# Design review: a minibinder against an Ignisphaera exosome protein

The target is an exosome protein from Ignisphaera.

Target sequence: MQSPESRKVTLSEVIISTLCHATENCSKVKQAILNLIPPHIAPSTHIAENTVRGFYGNLITVLEARFKGEEAYSVLKHVANLLSELDRRYVVNSLEIRYDPKANKVFIRIDKQGAYLGKPAVSEGDDTVKLVLSFSMLRSAEGVRKLLEEIFFGKGAQG

Starting binder sequence: MSEFEKEMEKIIKEIVKKYGLTPEEEHALKVYYRALENMSPRDRQEFLRLGGFSPKELKAMDELEKRYEELRDKFNQ

All structures here are computed rather than measured, so read every effect on binding as a prediction.

## Trial 1: D43N

D43N, in binder helix 3, underperforms the starting design in silico. D43 forms a salt bridge with target R109 and rests against target K130. Asparagine keeps the K130 contact but cannot form the bridge. Since the two side chains are nearly the same size, the likely cost is the loss of negative charge beside these basic residues. The starting design remains the parent sequence.

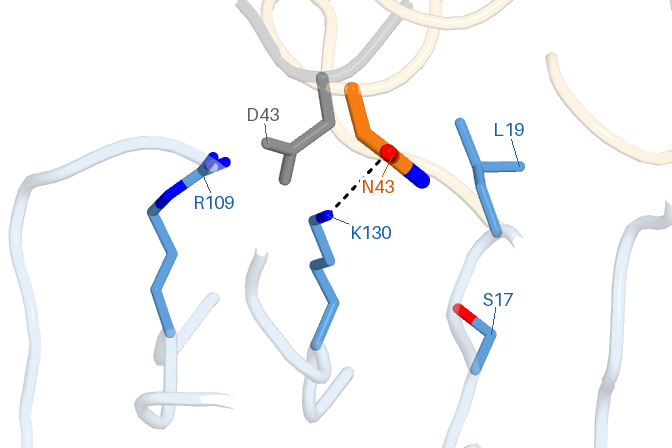
D43N beside target S17, L19, R109 and K130, with the old side chain in gray, the new one in orange and target residues in blue. The close-ups each come from a single predicted structure, whose polar contacts are dashed; the text goes by what most predictions agree on, which may be fewer bonds.

## Trial 2: I15V

I15V leaves the modelled interface about as good as before and is not kept. Neither side chain makes a lasting contact with the target from this helix 1 position, which probably explains why removing a carbon matters so little.

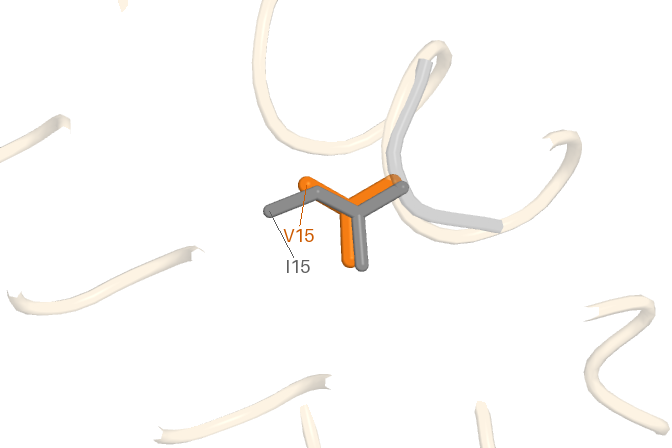
I15V, with no target residue near enough to draw.

## Trial 3: M39I

M39I, in the loop between binder helices 2 and 3, performs on a par with the parent sequence. Methionine only grazes target L19, V62 and F107. Isoleucine settles against target K130, and binder S40 gains a hydrogen bond to target R109. Exchanging these similarly sized hydrophobic residues rearranges the contacts without a net benefit, so M39 stays.

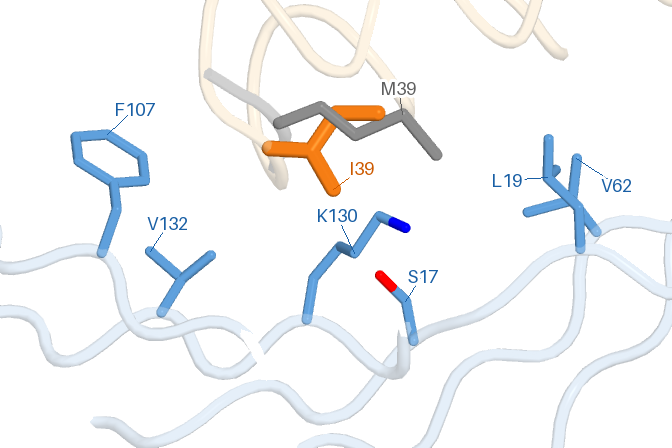
M39I among target S17, L19, V62, F107, K130 and V132.

## Trial 4: V31Q

With V31Q in helix 2, the modelled interface deteriorates. Glutamine still lies against target strand residues N50 and V52, as valine does, but binder F47 loses its contact with V52. The longer, polar side chain may fit this spot poorly and disturb the hydrophobic packing nearby. V31 is retained.

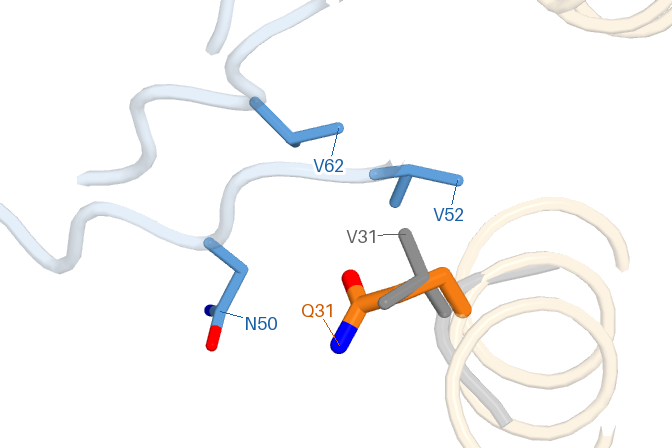
V31Q facing target N50, V52 and V62.

## Trial 5: R42T

R42T, in helix 3, makes no appreciable difference in silico and is set aside. Arginine forms a salt bridge with target D126 and a hydrogen bond to the backbone of target E124, but it also lies against the positively charged target R109. Threonine merely brushes R109. Relief of the charge repulsion may offset the loss of the favorable interactions.

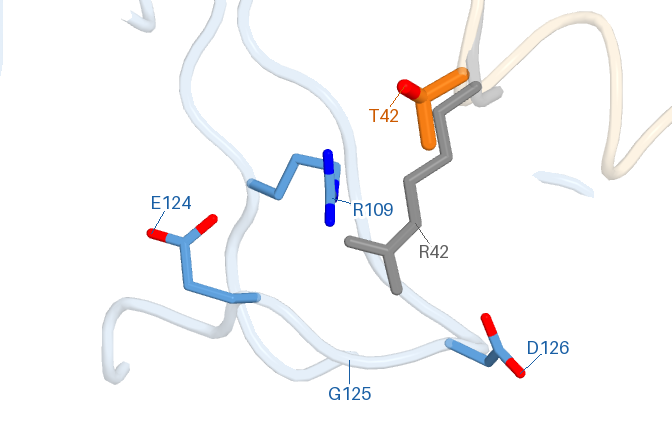
R42T near target R109, E124, G125 and D126.

## Trial 6: F53L

F53L, in the loop after binder helix 3, underperforms in silico. The phenylalanine ring covers target V52 and G54, whereas leucine makes only glancing contact with target F55 and Y56. Binder F47 also comes away from target V52. A glycine leaves the strand's backbone exposed, and a flat ring probably covers that surface better than a branched side chain. F53 stays.

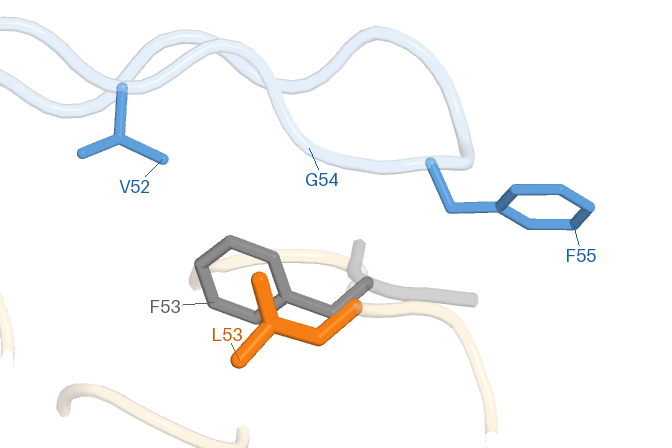
F53L alongside target V52, G54 and F55.

## Trial 7: L50E

L50E, in helix 3, outperforms the parent sequence in silico. Leucine contacts target H21 and I60, and glutamate keeps both while also reaching target L19. Binder E46 gains a salt bridge with target R109 as well. Glutamate's methylene groups can do some of leucine's packing, and its polar tip may be a better neighbor for the histidine. L50E is carried forward.

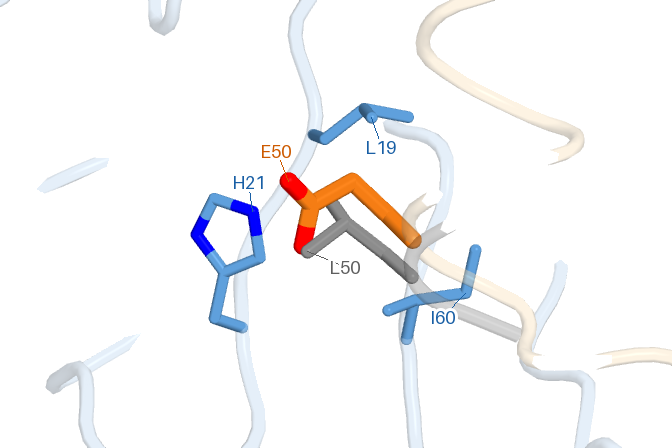
L50E next to target L19, H21 and I60.

## Trial 8: A35L

The modelled interface improves with A35L in helix 2. Alanine has no persistent target contact, while leucine reaches V62 on the target's sheet. Binder M39 now sits against target L19 and K130, and binder S40 hydrogen-bonds to target R109. Binder A28 loses contact with target V52, and the bridge from binder E46 to R109 disappears. Better filling of the hydrophobic space over the sheet appears to outweigh those losses, and A35L joins the parent sequence.

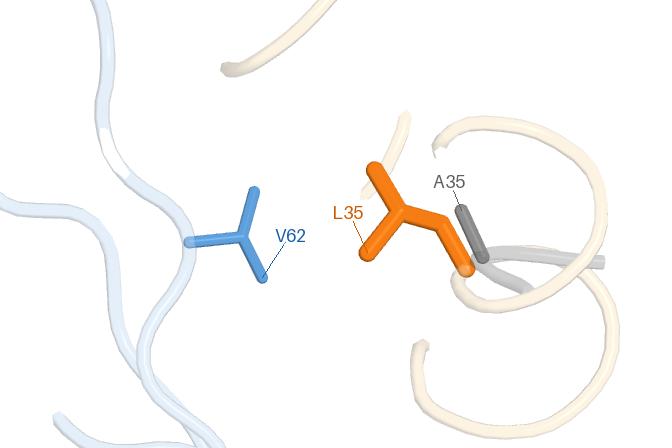
A35L opposite target V62.

## Trial 9: K74E

K74E, a charge reversal in helix 4, is neutral in silico and is not adopted. Neither residue engages the target consistently. Binder D43 loses its packing against target R109, and binder N76 its hydrogen bond to target R139, with no evident overall cost.

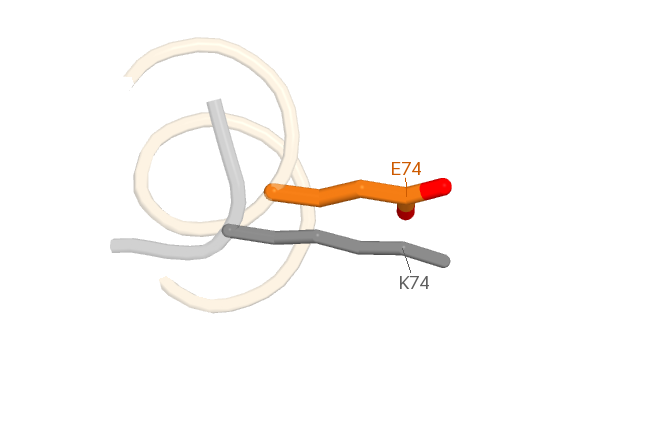
K74E, with no target residue within drawing range.

## Trial 10: E46Q

E46Q, in helix 3, roughly matches the parent sequence. Glutamate contacts target L19 and forms a salt bridge with target K130, but sits close to the target's acidic D126 and D127. Glutamine keeps the L19 contact, leans on D126, and hydrogen-bonds to K130 and the D126 backbone.

Elsewhere, binder D43 and F47 lose packing against target R109 and L19, respectively, and binder D73 loses its salt bridge with target K102. Reduced repulsion and new hydrogen bonds plausibly balance the losses. E46 stays.

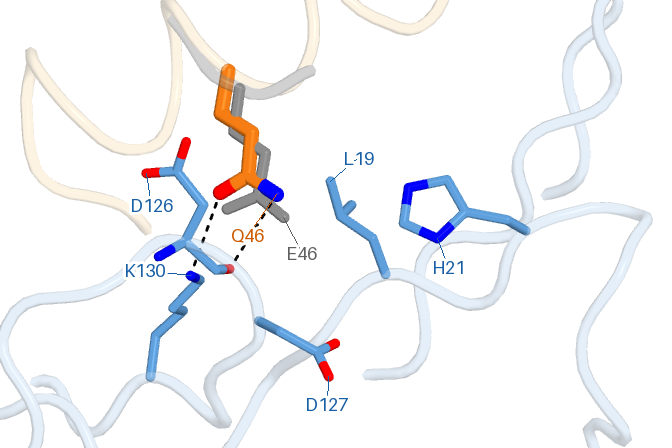
E46Q among target L19, H21, D126, D127 and K130.

## Trial 11: M39G

The loop mutation M39G underperforms by a wide margin in silico and is discarded. Methionine lies against target L19 and K130, while glycine only skims target F107. The losses spread, as binder V31, L35 and D43 give up packing against target N50, V62 and R109, respectively. A new hydrogen bond from binder N38 to target K105 does not make up for this. Glycine probably leaves a cavity and loosens the loop that links helices 2 and 3.

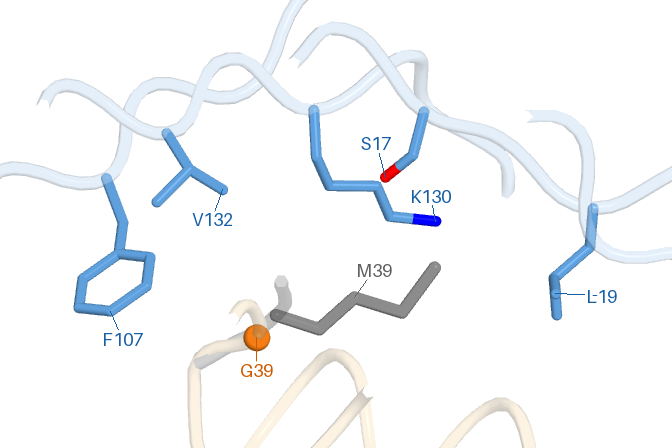
M39G with target S17, L19, F107, K130 and V132.

## Trial 12: M39W

M39W, at the same loop position, outperforms the parent sequence in silico. Tryptophan preserves methionine's contacts with target L19 and K130, extends over target S17 and T18, and forms a hydrogen bond to S17. The indole combines a broad hydrophobic face with a hydrogen-bond donor, which seems to suit this partly polar stretch of sheet. M39W is carried forward.

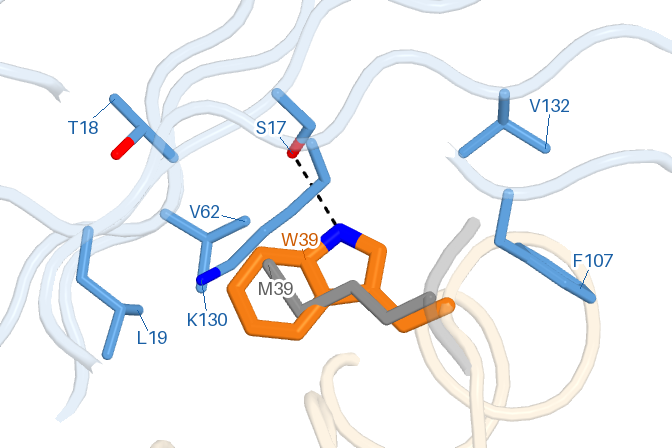
M39W surrounded by target S17, T18, L19, V62, F107, K130 and V132.

## Trial 13: R34K

The modelled interface holds steady with R34K in helix 2. In the starting design R34 forms a salt bridge with target E64, but in the current parent sequence it only brushes target N50, and lysine does the same. There seems to be little for this conservative swap to disturb, although binder N76 loses its hydrogen bond to the backbone of target K102. R34 is retained.

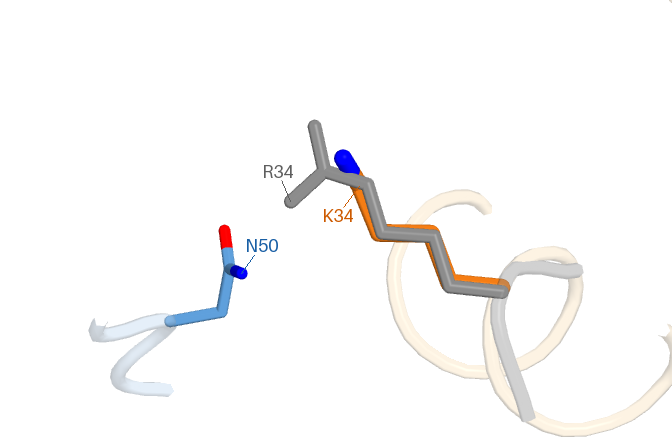
R34K near target N50.

## Trial 14: R42Y

R42Y, in helix 3, comes out level with the parent sequence and is not kept. Tyrosine stays against target R109 without the charge repulsion, and replaces the salt bridge to target D126 with a hydrogen bond. The bond to the target E124 backbone goes, while binder G51 gains a backbone hydrogen bond with target G54. As with threonine, arginine's advantages and its drawback seem to be removed together.

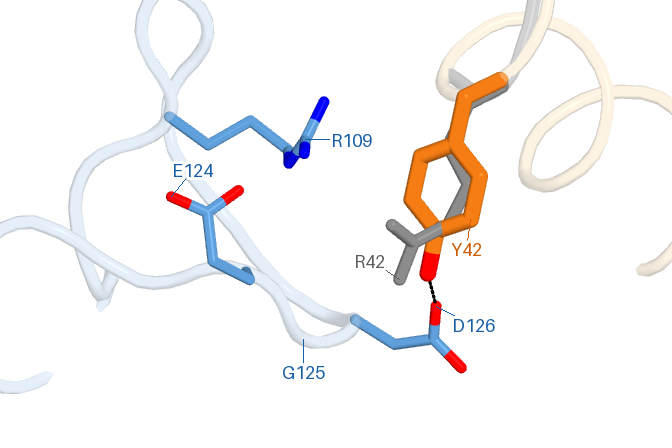
R42Y beside target R109, E124, G125 and D126.

## Trial 15: E46K

Reversing a helix 3 charge with E46K makes the modelled interface deteriorate. Lysine lies against target D126, giving up glutamate's contact with target L19 and its salt bridge to target K130. Binder E50 also loses touch with target H21. New hydrogen bonds from binder G51 and E57 to the backbones of target G54 and F55 do not compensate. Given that glutamine is tolerated, the need here is probably for a residue that covers L19 and pairs with K130, whether acidic or neutral. E46 stays.

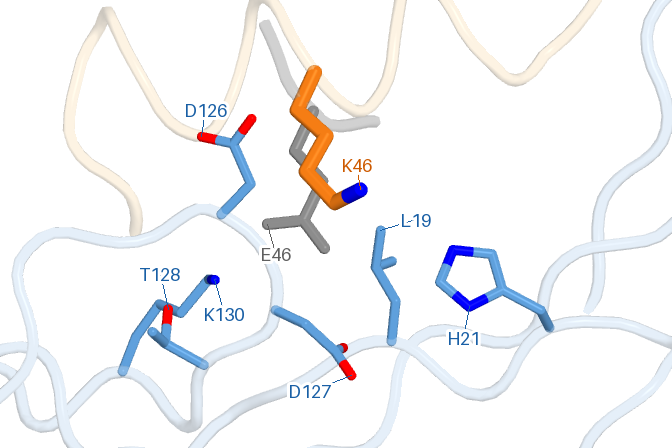
E46K among target L19, H21, D126, D127, T128 and K130.

## Trial 16: W39T

W39T, in the loop after helix 2, underperforms in silico. Tryptophan's hydrogen bond to target S17 and its packing across target S17, T18, L19 and K130 give way to faint contacts with target S17, F107 and V132. Binder D43 also loses its salt bridge to K130. Threonine can hydrogen-bond, but it is presumably too short to fill this space, so W39 remains.

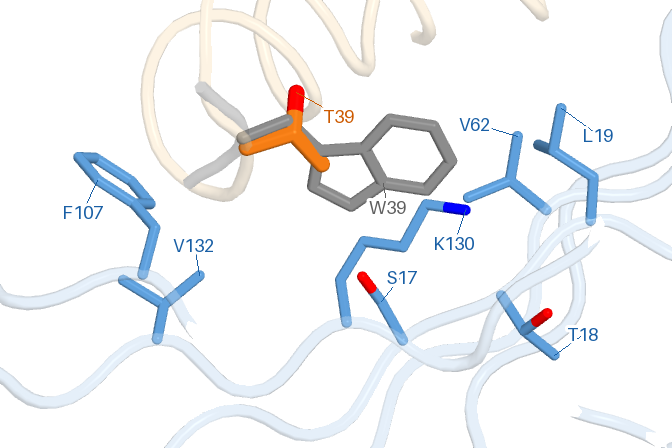
W39T facing target S17, T18, L19, V62, F107, K130 and V132.

## Trial 17: R34Q

R34Q, in helix 2, neither gains nor loses ground in silico. Where arginine only grazes target N50, glutamine hydrogen-bonds to both N50 and target E64. Binder G51 gains a backbone hydrogen bond with target G54, and binder N76 loses its bond to the target K102 backbone. The added bonds may do little more than replace bonds to water. The parent sequence is unchanged.

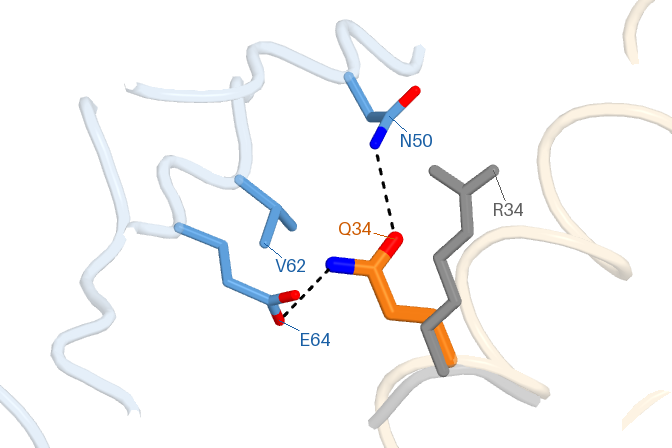
R34Q next to target N50, V62 and E64.

## Trial 18: S54A

With S54A, in the loop after helix 3, the modelled interface fares about the same. Alanine rests against target F55 just as serine does, and the backbone of binder G51 picks up a hydrogen bond to target N58. The serine hydroxyl appears dispensable, but the mutation is not carried forward.

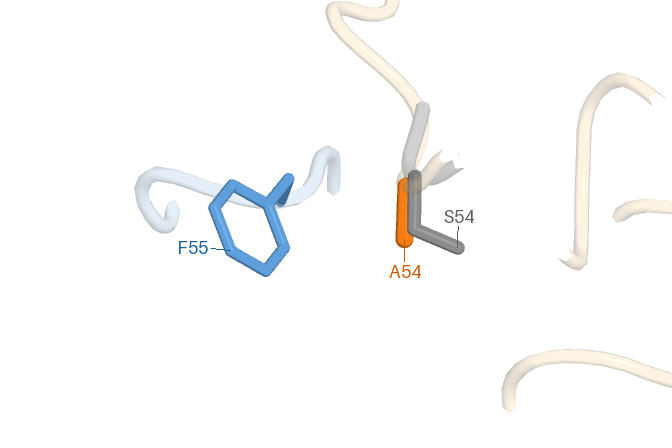
S54A beside target F55.

## Trial 19: V31P

V31P underperforms the parent sequence in silico and is dropped. Proline keeps valine's contacts with target N50 and V52, and binder G51 gains a backbone hydrogen bond with target G54, so the contacts do not explain the result. Proline lacks the amide hydrogen needed for helical bonding and may strain helix 2.

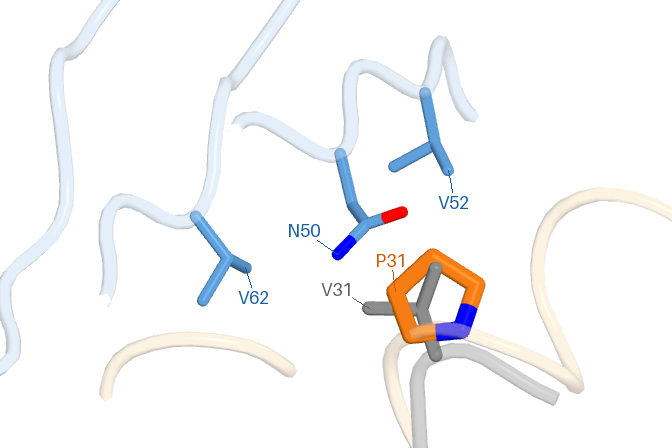
V31P opposite target N50, V52 and V62.

## Final design

The best design is the one from trial 12, carrying A35L/M39W/L50E. It far outperforms the starting design in silico, and its interface is predicted with confidence.

Final binder sequence: MSEFEKEMEKIIKEIVKKYGLTPEEEHALKVYYRLLENWSPRDRQEFLREGGFSPKELKAMDELEKRYEELRDKFNQ

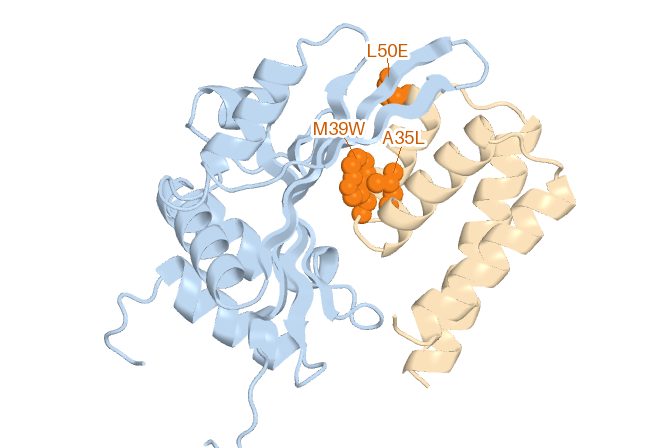
The final complex, with the target in pale blue, the binder in pale orange and the side chains of A35L/M39W/L50E as orange spheres.

## What this target wants from a binder

The predictions favor hydrophobic side chains large enough to cover the target's sheet. At binder position 39, tryptophan is the best residue tried, spanning target S17, T18, L19 and K130. Leucine is preferred to alanine at binder position 35, where it reaches target V62. Around target V52, the models favor a compact valine at binder position 31 and an aromatic ring at 53, with binder F47 sharing that patch.

Beside the target's R109 and K130, the predictions favor an acid at binder position 43 and glutamate or glutamine at 46. Glutamate also does better than leucine at binder position 50, next to target H21. Binder positions 34, 42 and 54 tolerate the substitutions tried, as do 15 and 74, which make no steady contact. Extra hydrogen bonds alone do not reliably improve predicted binding.

The changes to avoid, according to these models, are a small residue at binder position 39 (especially glycine), glutamine or proline at 31, leucine at 53, asparagine at 43 and lysine at 46.